The target was ribosomal RNA large subunit methyltransferase H from Citrifermentans bemidjiense.

Target sequence: MRLKLLWVGKTQESWVRTGIEEYAGRIRRYLPLEILEAREEKGAQAAAMRERECERLAKLIPKGGRLVLLDERGEAMTSPELASFLSKNRDQGTQDLVFAIGGAYGFTDQFRSQAFKSISLSRMTLTHQMVRVFLLEQIYRGFTIINCEPYHHE

Starting binder: MAKEIDKKLKKILKEAEKGDWNETEKALKIMFDSYVKMKKAGLLSKEIDKIYQKYLHKLFKVYSKQINQ

Folding the sequences together gives this model.
């Protein structure tokens, strides 16, 4: 199984970039991981920007990839539940598991309809920068749980 | 040096535990900035790296609890 993380726009804060790099490196000890950044839209209409950003994200999804959306209204997951989700997909022979974080304007209904699952890692709205590093840390934590490593319980 | 770093990061964690998610985000930034500084200085031994990993995972756990309360 390969992981893909997709999001909109460049990571602005240096500490967030450091966190992304560190946890991505740790995750790569378990399986292949690719991080792709879709170009951010600027303009007048939120609906048009949302549509263009989702079109760019869709082009980054490999054929047959399982799309998981990060969405506040998605299924709430604890760290053990995320670990179970990752393990199940790996054991079922999923080729590409794709996590997408939307831009400031969210996802179109058409893009949401492509999702295998929508999940939430927080009851509150996080900044898009913070969601990136938190998602990576939570995925890493999930793999430490799968492999019975002490990280989660320390 | 490792004892000093452990003491410093432990203090940052304790202060974050008293605050809210916003203070914990600031603490994450401080820990990562400190980590980068150590790495660039060539001071990031295996022992010191484990100390940073220890407190970063605890700080993310505190953060996860705060944003889900």

All structures and outcomes here came from comparing computed models, and none was measured.

The first candidate carried W21P and K61N. Binder W21 had rested against target M124, and K61 had hydrogen-bonded to the backbone of target H152. Predicted affinity increased slightly, making this the current lead. P21 kept the M124 contact, while N61 bonded to target R141 and the backbone of E154. A neutral amide may have suited the neighbourhood of an arginine better than lysine, though neither replacement was tested alone.

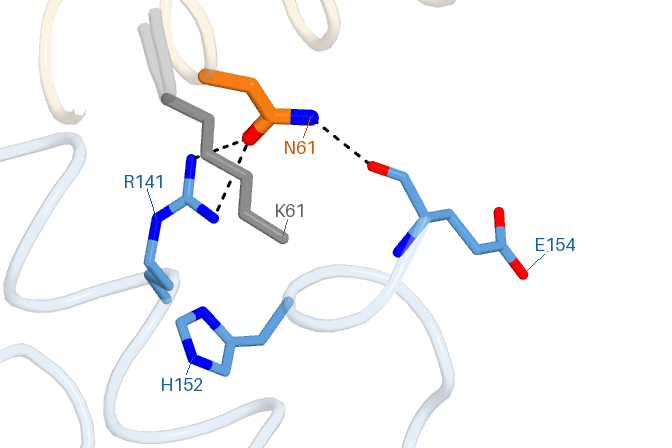
K61N with target R141, H152 and E154; the old side chain is gray, the new one orange and the target's residues blue. Here and below, any dashes link polar atoms that lie close in one sampled model; the text goes by what most predictions agree on, which may be fewer bonds.

Next came K29F, Y35D, H57L and F60H. On the target, the lysine had touched W15, the tyrosine had grazed E22, the histidine had engaged Y151 and E154, and the phenylalanine had lain against Y23, F134 and E137. The predicted loss was large, and the lead stood. The binder could not be placed reliably, leaving no contacts to explain why; lost aromatic packing was one possibility.

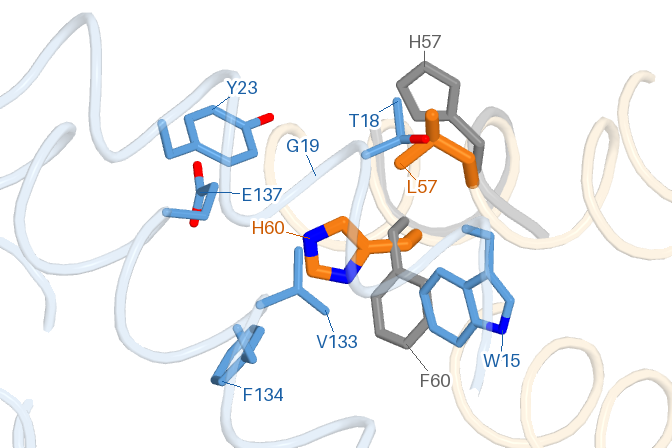
F60H and H57L, with the old binder laid onto the new pose, and target W15, T18, G19, Y23, V133, F134 and E137.

The third candidate combined K18A, D20N, D33T and K50R. Of the old residues, only D33 reached the target, brushing S14 and W15. The set was predicted to be neutral and was not kept. T33 still skimmed target W15, and binder K29 gained a salt bridge to target E13. These peripheral positions probably contributed little in this lead.

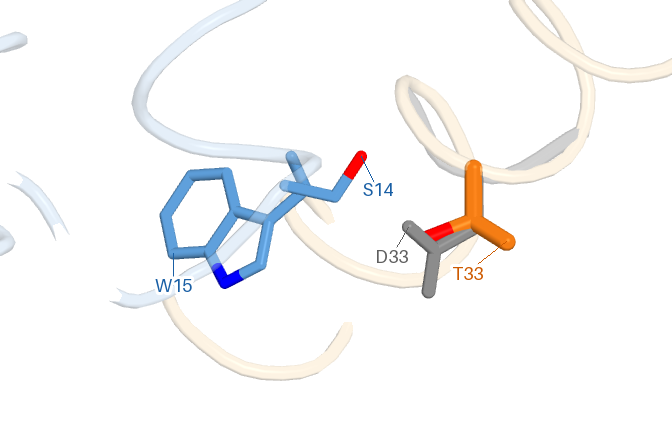
D33T beside target S14 and W15.

E15K, L28F, Y35L and S64G followed. Binder L28 had contacted target W15 and M130, Y35 had grazed target E22, and S64 had met target F134; E15 had no lasting partner. Predicted affinity hardly moved, so the lead remained. F28 kept the leucine's partners, whereas G64 nearly lost touch with F134. Either the replacements were all mild or their effects cancelled.

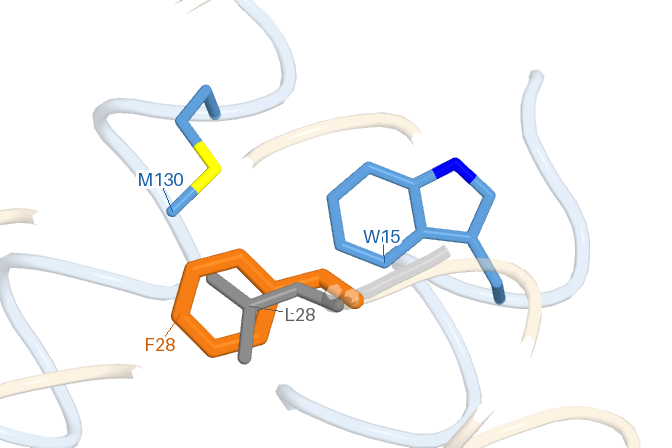
L28F with target W15 and M130.

Candidate five introduced D33S and N61T. The aspartate had brushed target S14 and W15, and the asparagine had bonded to target R141 and E154. The pair was predicted to be tolerated, without displacing the lead. T61 held only the R141 bond, while binder K39 gained a salt bridge to target E22, which may have compensated.

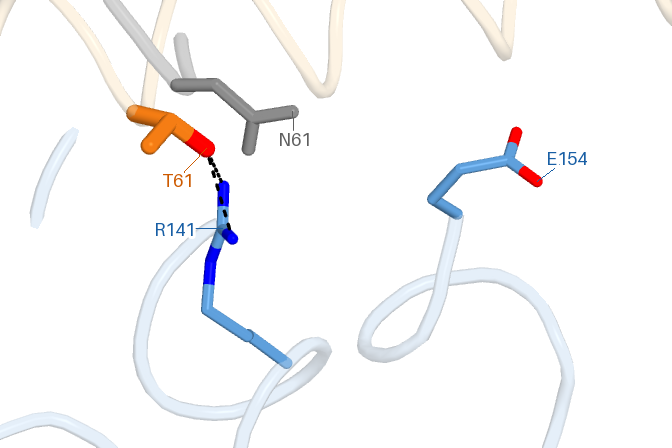
N61T beside target R141 and E154.

In the sixth candidate, D33W, Q53H and Q69D were made together. Binder Q53 had hydrogen-bonded to target E22 and R26; D33 had lightly met target S14 and W15, and Q69 target R123. The modelled interface deteriorated, and the candidate was dropped. Yet H53 kept both bonds and W33 settled against target W15, so the contacts did not explain the loss.

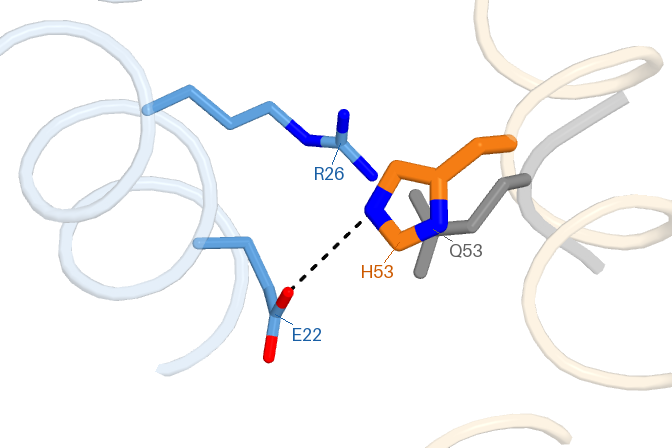
Q53H with target E22 and R26.

The seventh candidate carried L28F, M38L and Q53R. Binder L28 had lain against target W15 and M130, Q53 had bonded to target E22 and R26, and M38 had made no consistent contact. Predicted affinity increased, and this became the current lead. R53 formed a salt bridge with E22, despite sitting near the positive R26. F28 kept the same partners and perhaps covered them more fully, but the credit could not be divided.

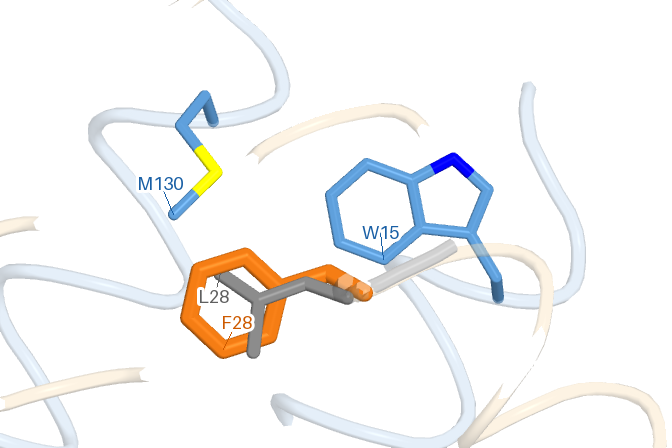
L28F beside target W15 and M130.

I12V and R53Q were then applied. Binder I12 had lacked a regular target partner, while R53 had paired with target E22, close to R26. The combination was predicted to be severely damaging and was discarded. No dependable binding arrangement emerged. Losing the salt bridge or disturbing the binder's own packing could have contributed.

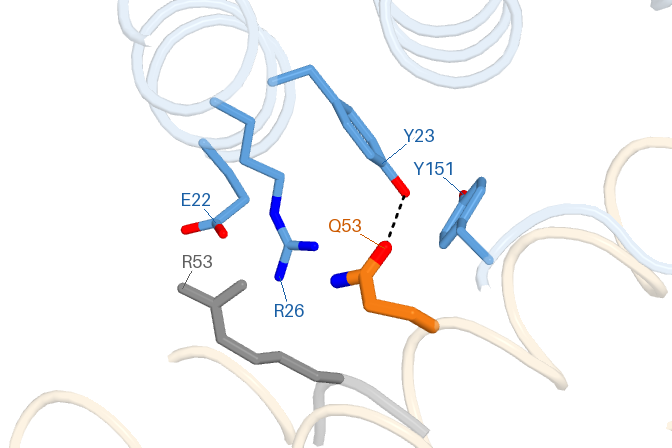
R53Q with target E22, Y23, R26 and Y151.

Candidate nine paired R53Q with T24S, again replacing the partner of target E22 alongside a residue without lasting contacts. The modelled interface was about as good as before, and the lead was retained. Q53 hydrogen-bonded to target R26. The salt bridge thus appeared dispensable, suggesting that the preceding loss arose from I12V or its combination with R53Q.

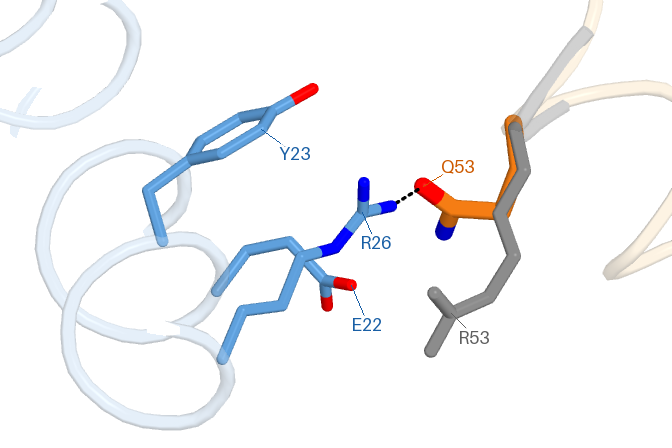
R53Q beside target E22, Y23 and R26.

The tenth candidate comprised K50R, N61D and S64G. Binder N61 had bonded to target R141 and E154, S64 had touched target F134, and K50 had no stable partner. Predicted affinity decreased, leaving the lead in place. D61 made a salt bridge with R141, R50 reached target H153, and G64 only grazed F134. However, binder R53 lost its salt bridge and H57 its bond to target Y151, which may have offset the new contacts.

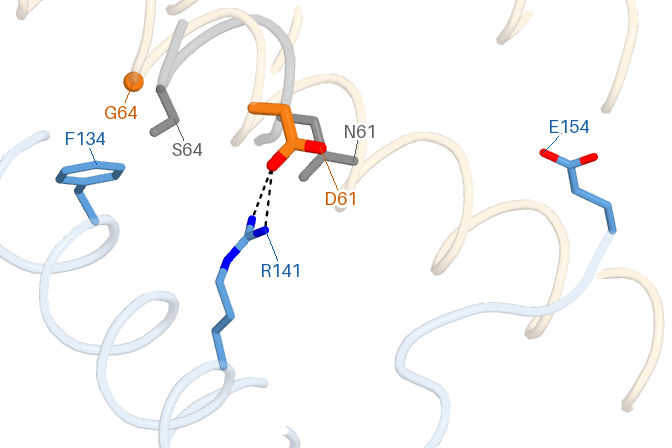
N61D and S64G with target F134, R141 and E154.

N61D was next combined with D49N. The asparagine had bonded to target R141 and E154, whereas the old aspartate had no persistent contact. This pair was predicted to be neutral and was not adopted. D61 again paired with R141, and binder R53 and H57 lost the same bonds, although K39 now bridged to target E22. Neither N61D nor those lost bonds therefore seemed sufficient to explain the tenth result.

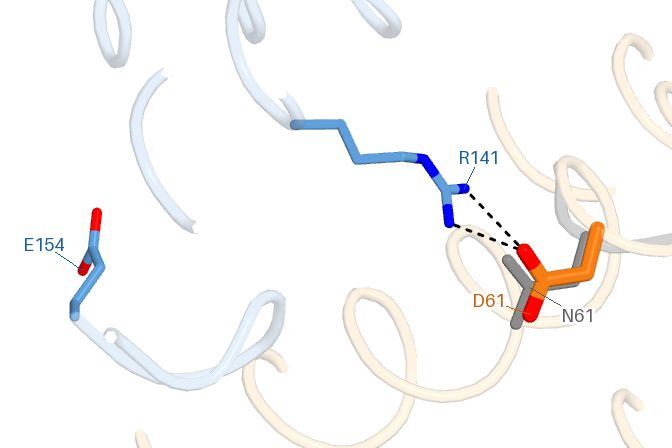
N61D beside target R141 and E154.

Candidate twelve brought together E23T, V36A, K50R and S64G. Binder V36 had leaned on target T18 and S64 on target F134; E23 and K50 had no regular partners. The modelled interface improved, and all four entered the current lead. A36 still met T18, while G64, T23 and R50 made no lasting contact. Binder F32 gained target Y23, and D33 bonded to target S14 and the W15 backbone. The smaller alanine may have let the second helix settle closer, though its effect was not isolated.

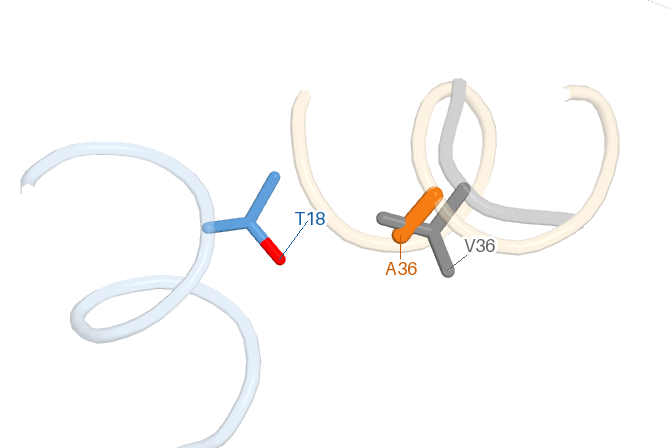
V36A next to target T18.

D33Q and Y63I came next. The aspartate had bonded to target S14 and W15, and the tyrosine had covered target L126, M130 and F134. There was no appreciable predicted gain or loss, so the lead stayed. Q33 lost both bonds. I63 kept L126 and F134 and bonded through its backbone to target S122, and new contacts elsewhere possibly helped balance the losses.

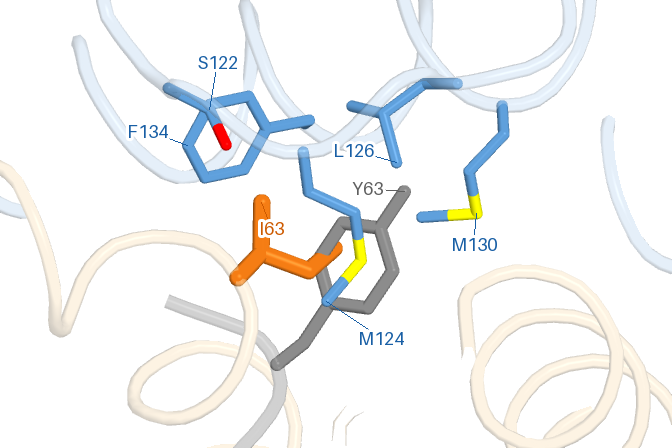
Y63I with target S122, M124, L126, M130 and F134.

The fourteenth candidate carried Y63A, I67L and N68W. Binder Y63 had covered target L126, M130 and F134. I67 had nestled among target S122, M124, L126 and F134, with backbone bonds to S122 and R123, and N68 had bonded to the R123 backbone. The set was predicted to be deleterious and was rejected. W68 found target L121, S122 and Q138, but A63 retained only F134 and L67 lost M124. Thinner coverage of this hydrophobic patch was a plausible cause.

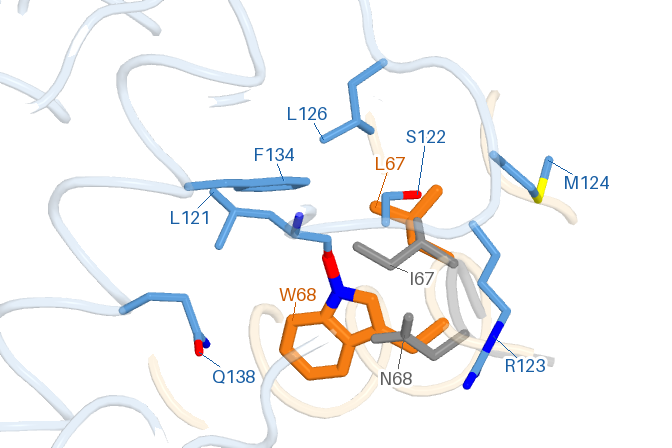
I67L and N68W with target L121, S122, R123, M124, L126, F134 and Q138.

H57A, F60Y and N68D formed another candidate. On the target, the histidine had engaged Y151 and E154, the phenylalanine Y23, V133, F134 and E137, and the asparagine R123. Predicted affinity decreased sharply, and the lead was unchanged. Y60 kept its neighbours and D68 bonded to target S122, but A57 lost the Y151 hydrogen bond and binder I67 its backbone pairing with R123. Those losses, or the cost of burying a hydroxyl, may have been responsible.

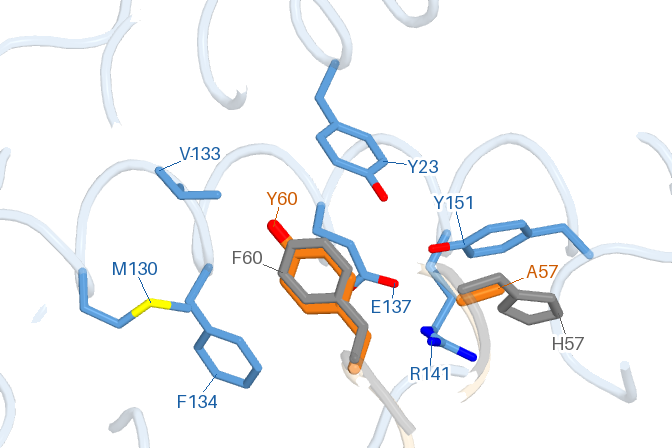
F60Y and H57A with target Y23, M130, V133, F134, E137, R141 and Y151.

Candidate sixteen introduced K29V, F32H and Y63L. Binder K29 had touched target W15, F32 had spanned target W15, T18, G19, Y23 and V133, and Y63 had covered target L126, M130 and F134. The result was a predicted loss, and nothing was carried forward. V29 kept W15 and L63 lost L126. H32 bonded to target S14 but left G19, Y23 and V133, suggesting that a smaller, polar ring suited this surface poorly.

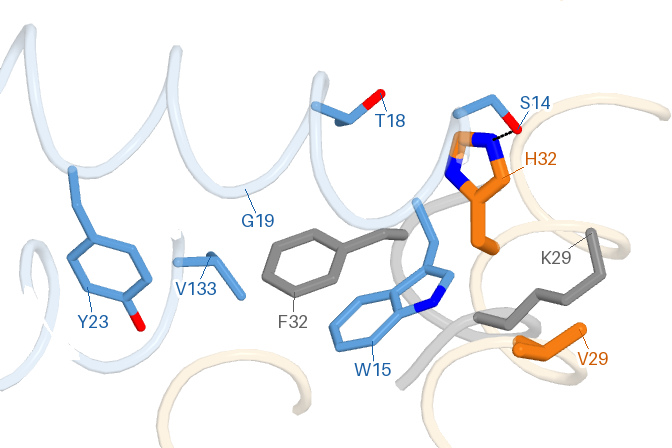
F32H and K29V with target S14, W15, T18, G19, Y23 and V133.

F32H was also tried with F60R and N68Q. Both phenylalanines had contacted target Y23 and V133, among others, and the asparagine had bonded to target R123. The modelled interface deteriorated greatly, and the lead held. The binder's placement was too uncertain to assign contacts, but putting polar groups at two hydrophobic positions probably undermined the core of the interface.

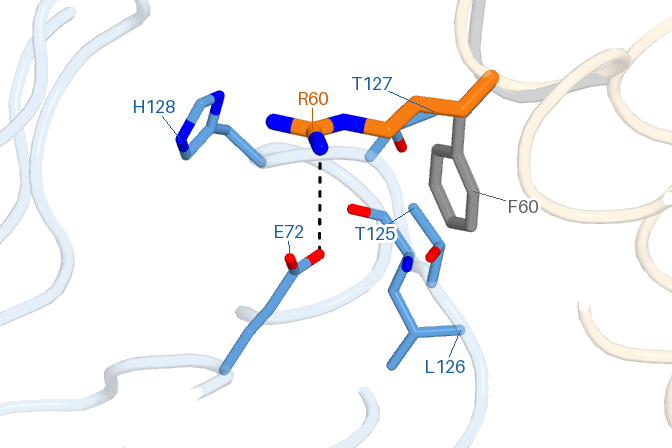
F60R, with the old binder laid onto the new pose, and target E72, T125, L126, T127 and H128.

The best design overall was candidate twelve, with predicted affinity far above that of the start. It had accumulated W21P, E23T, L28F, V36A, M38L, K50R, Q53R, K61N and S64G, and its interface was modelled with confidence.

Final binder: MAKEIDKKLKKILKEAEKGDPNTTEKAFKIMFDSYAKLKKAGLLSKEIDRIYRKYLHKLFNVYGKQINQ

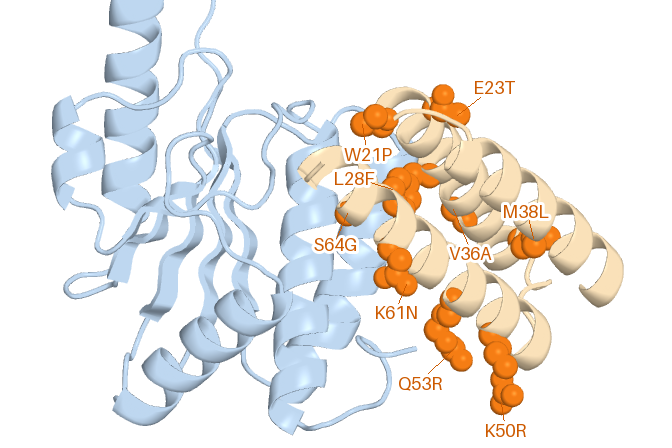
The whole final complex, with the target pale blue, the binder pale orange and side chains that differ from the start as orange spheres.

For this target, the predictions favored a hydrophobic face built from the binder's second and third helices. At its centre, binder F32 spanned target W15, Y23 and V133, and F60 met target Y23, V133 and F134. Around them, F28 covered target W15 and M130, while I67 and a bulky residue at binder position 63 covered target L126 and F134. The favored design had small side chains at binder positions 36 and 64.

At the rim, the predictions favored hydrogen bonds from binder H57 to the backbone of target Y151, from a short polar residue at position 61 to target R141, and from the I67 backbone to target S122 and R123. The bonds made by binder D33 and R53 appeared replaceable. Although replacements were only tested in groups, the predictions argued against making binder F32 or F60 more polar, removing H57, trimming position 63 to alanine, or assuming that a residue away from the interface, such as I12, could be changed freely.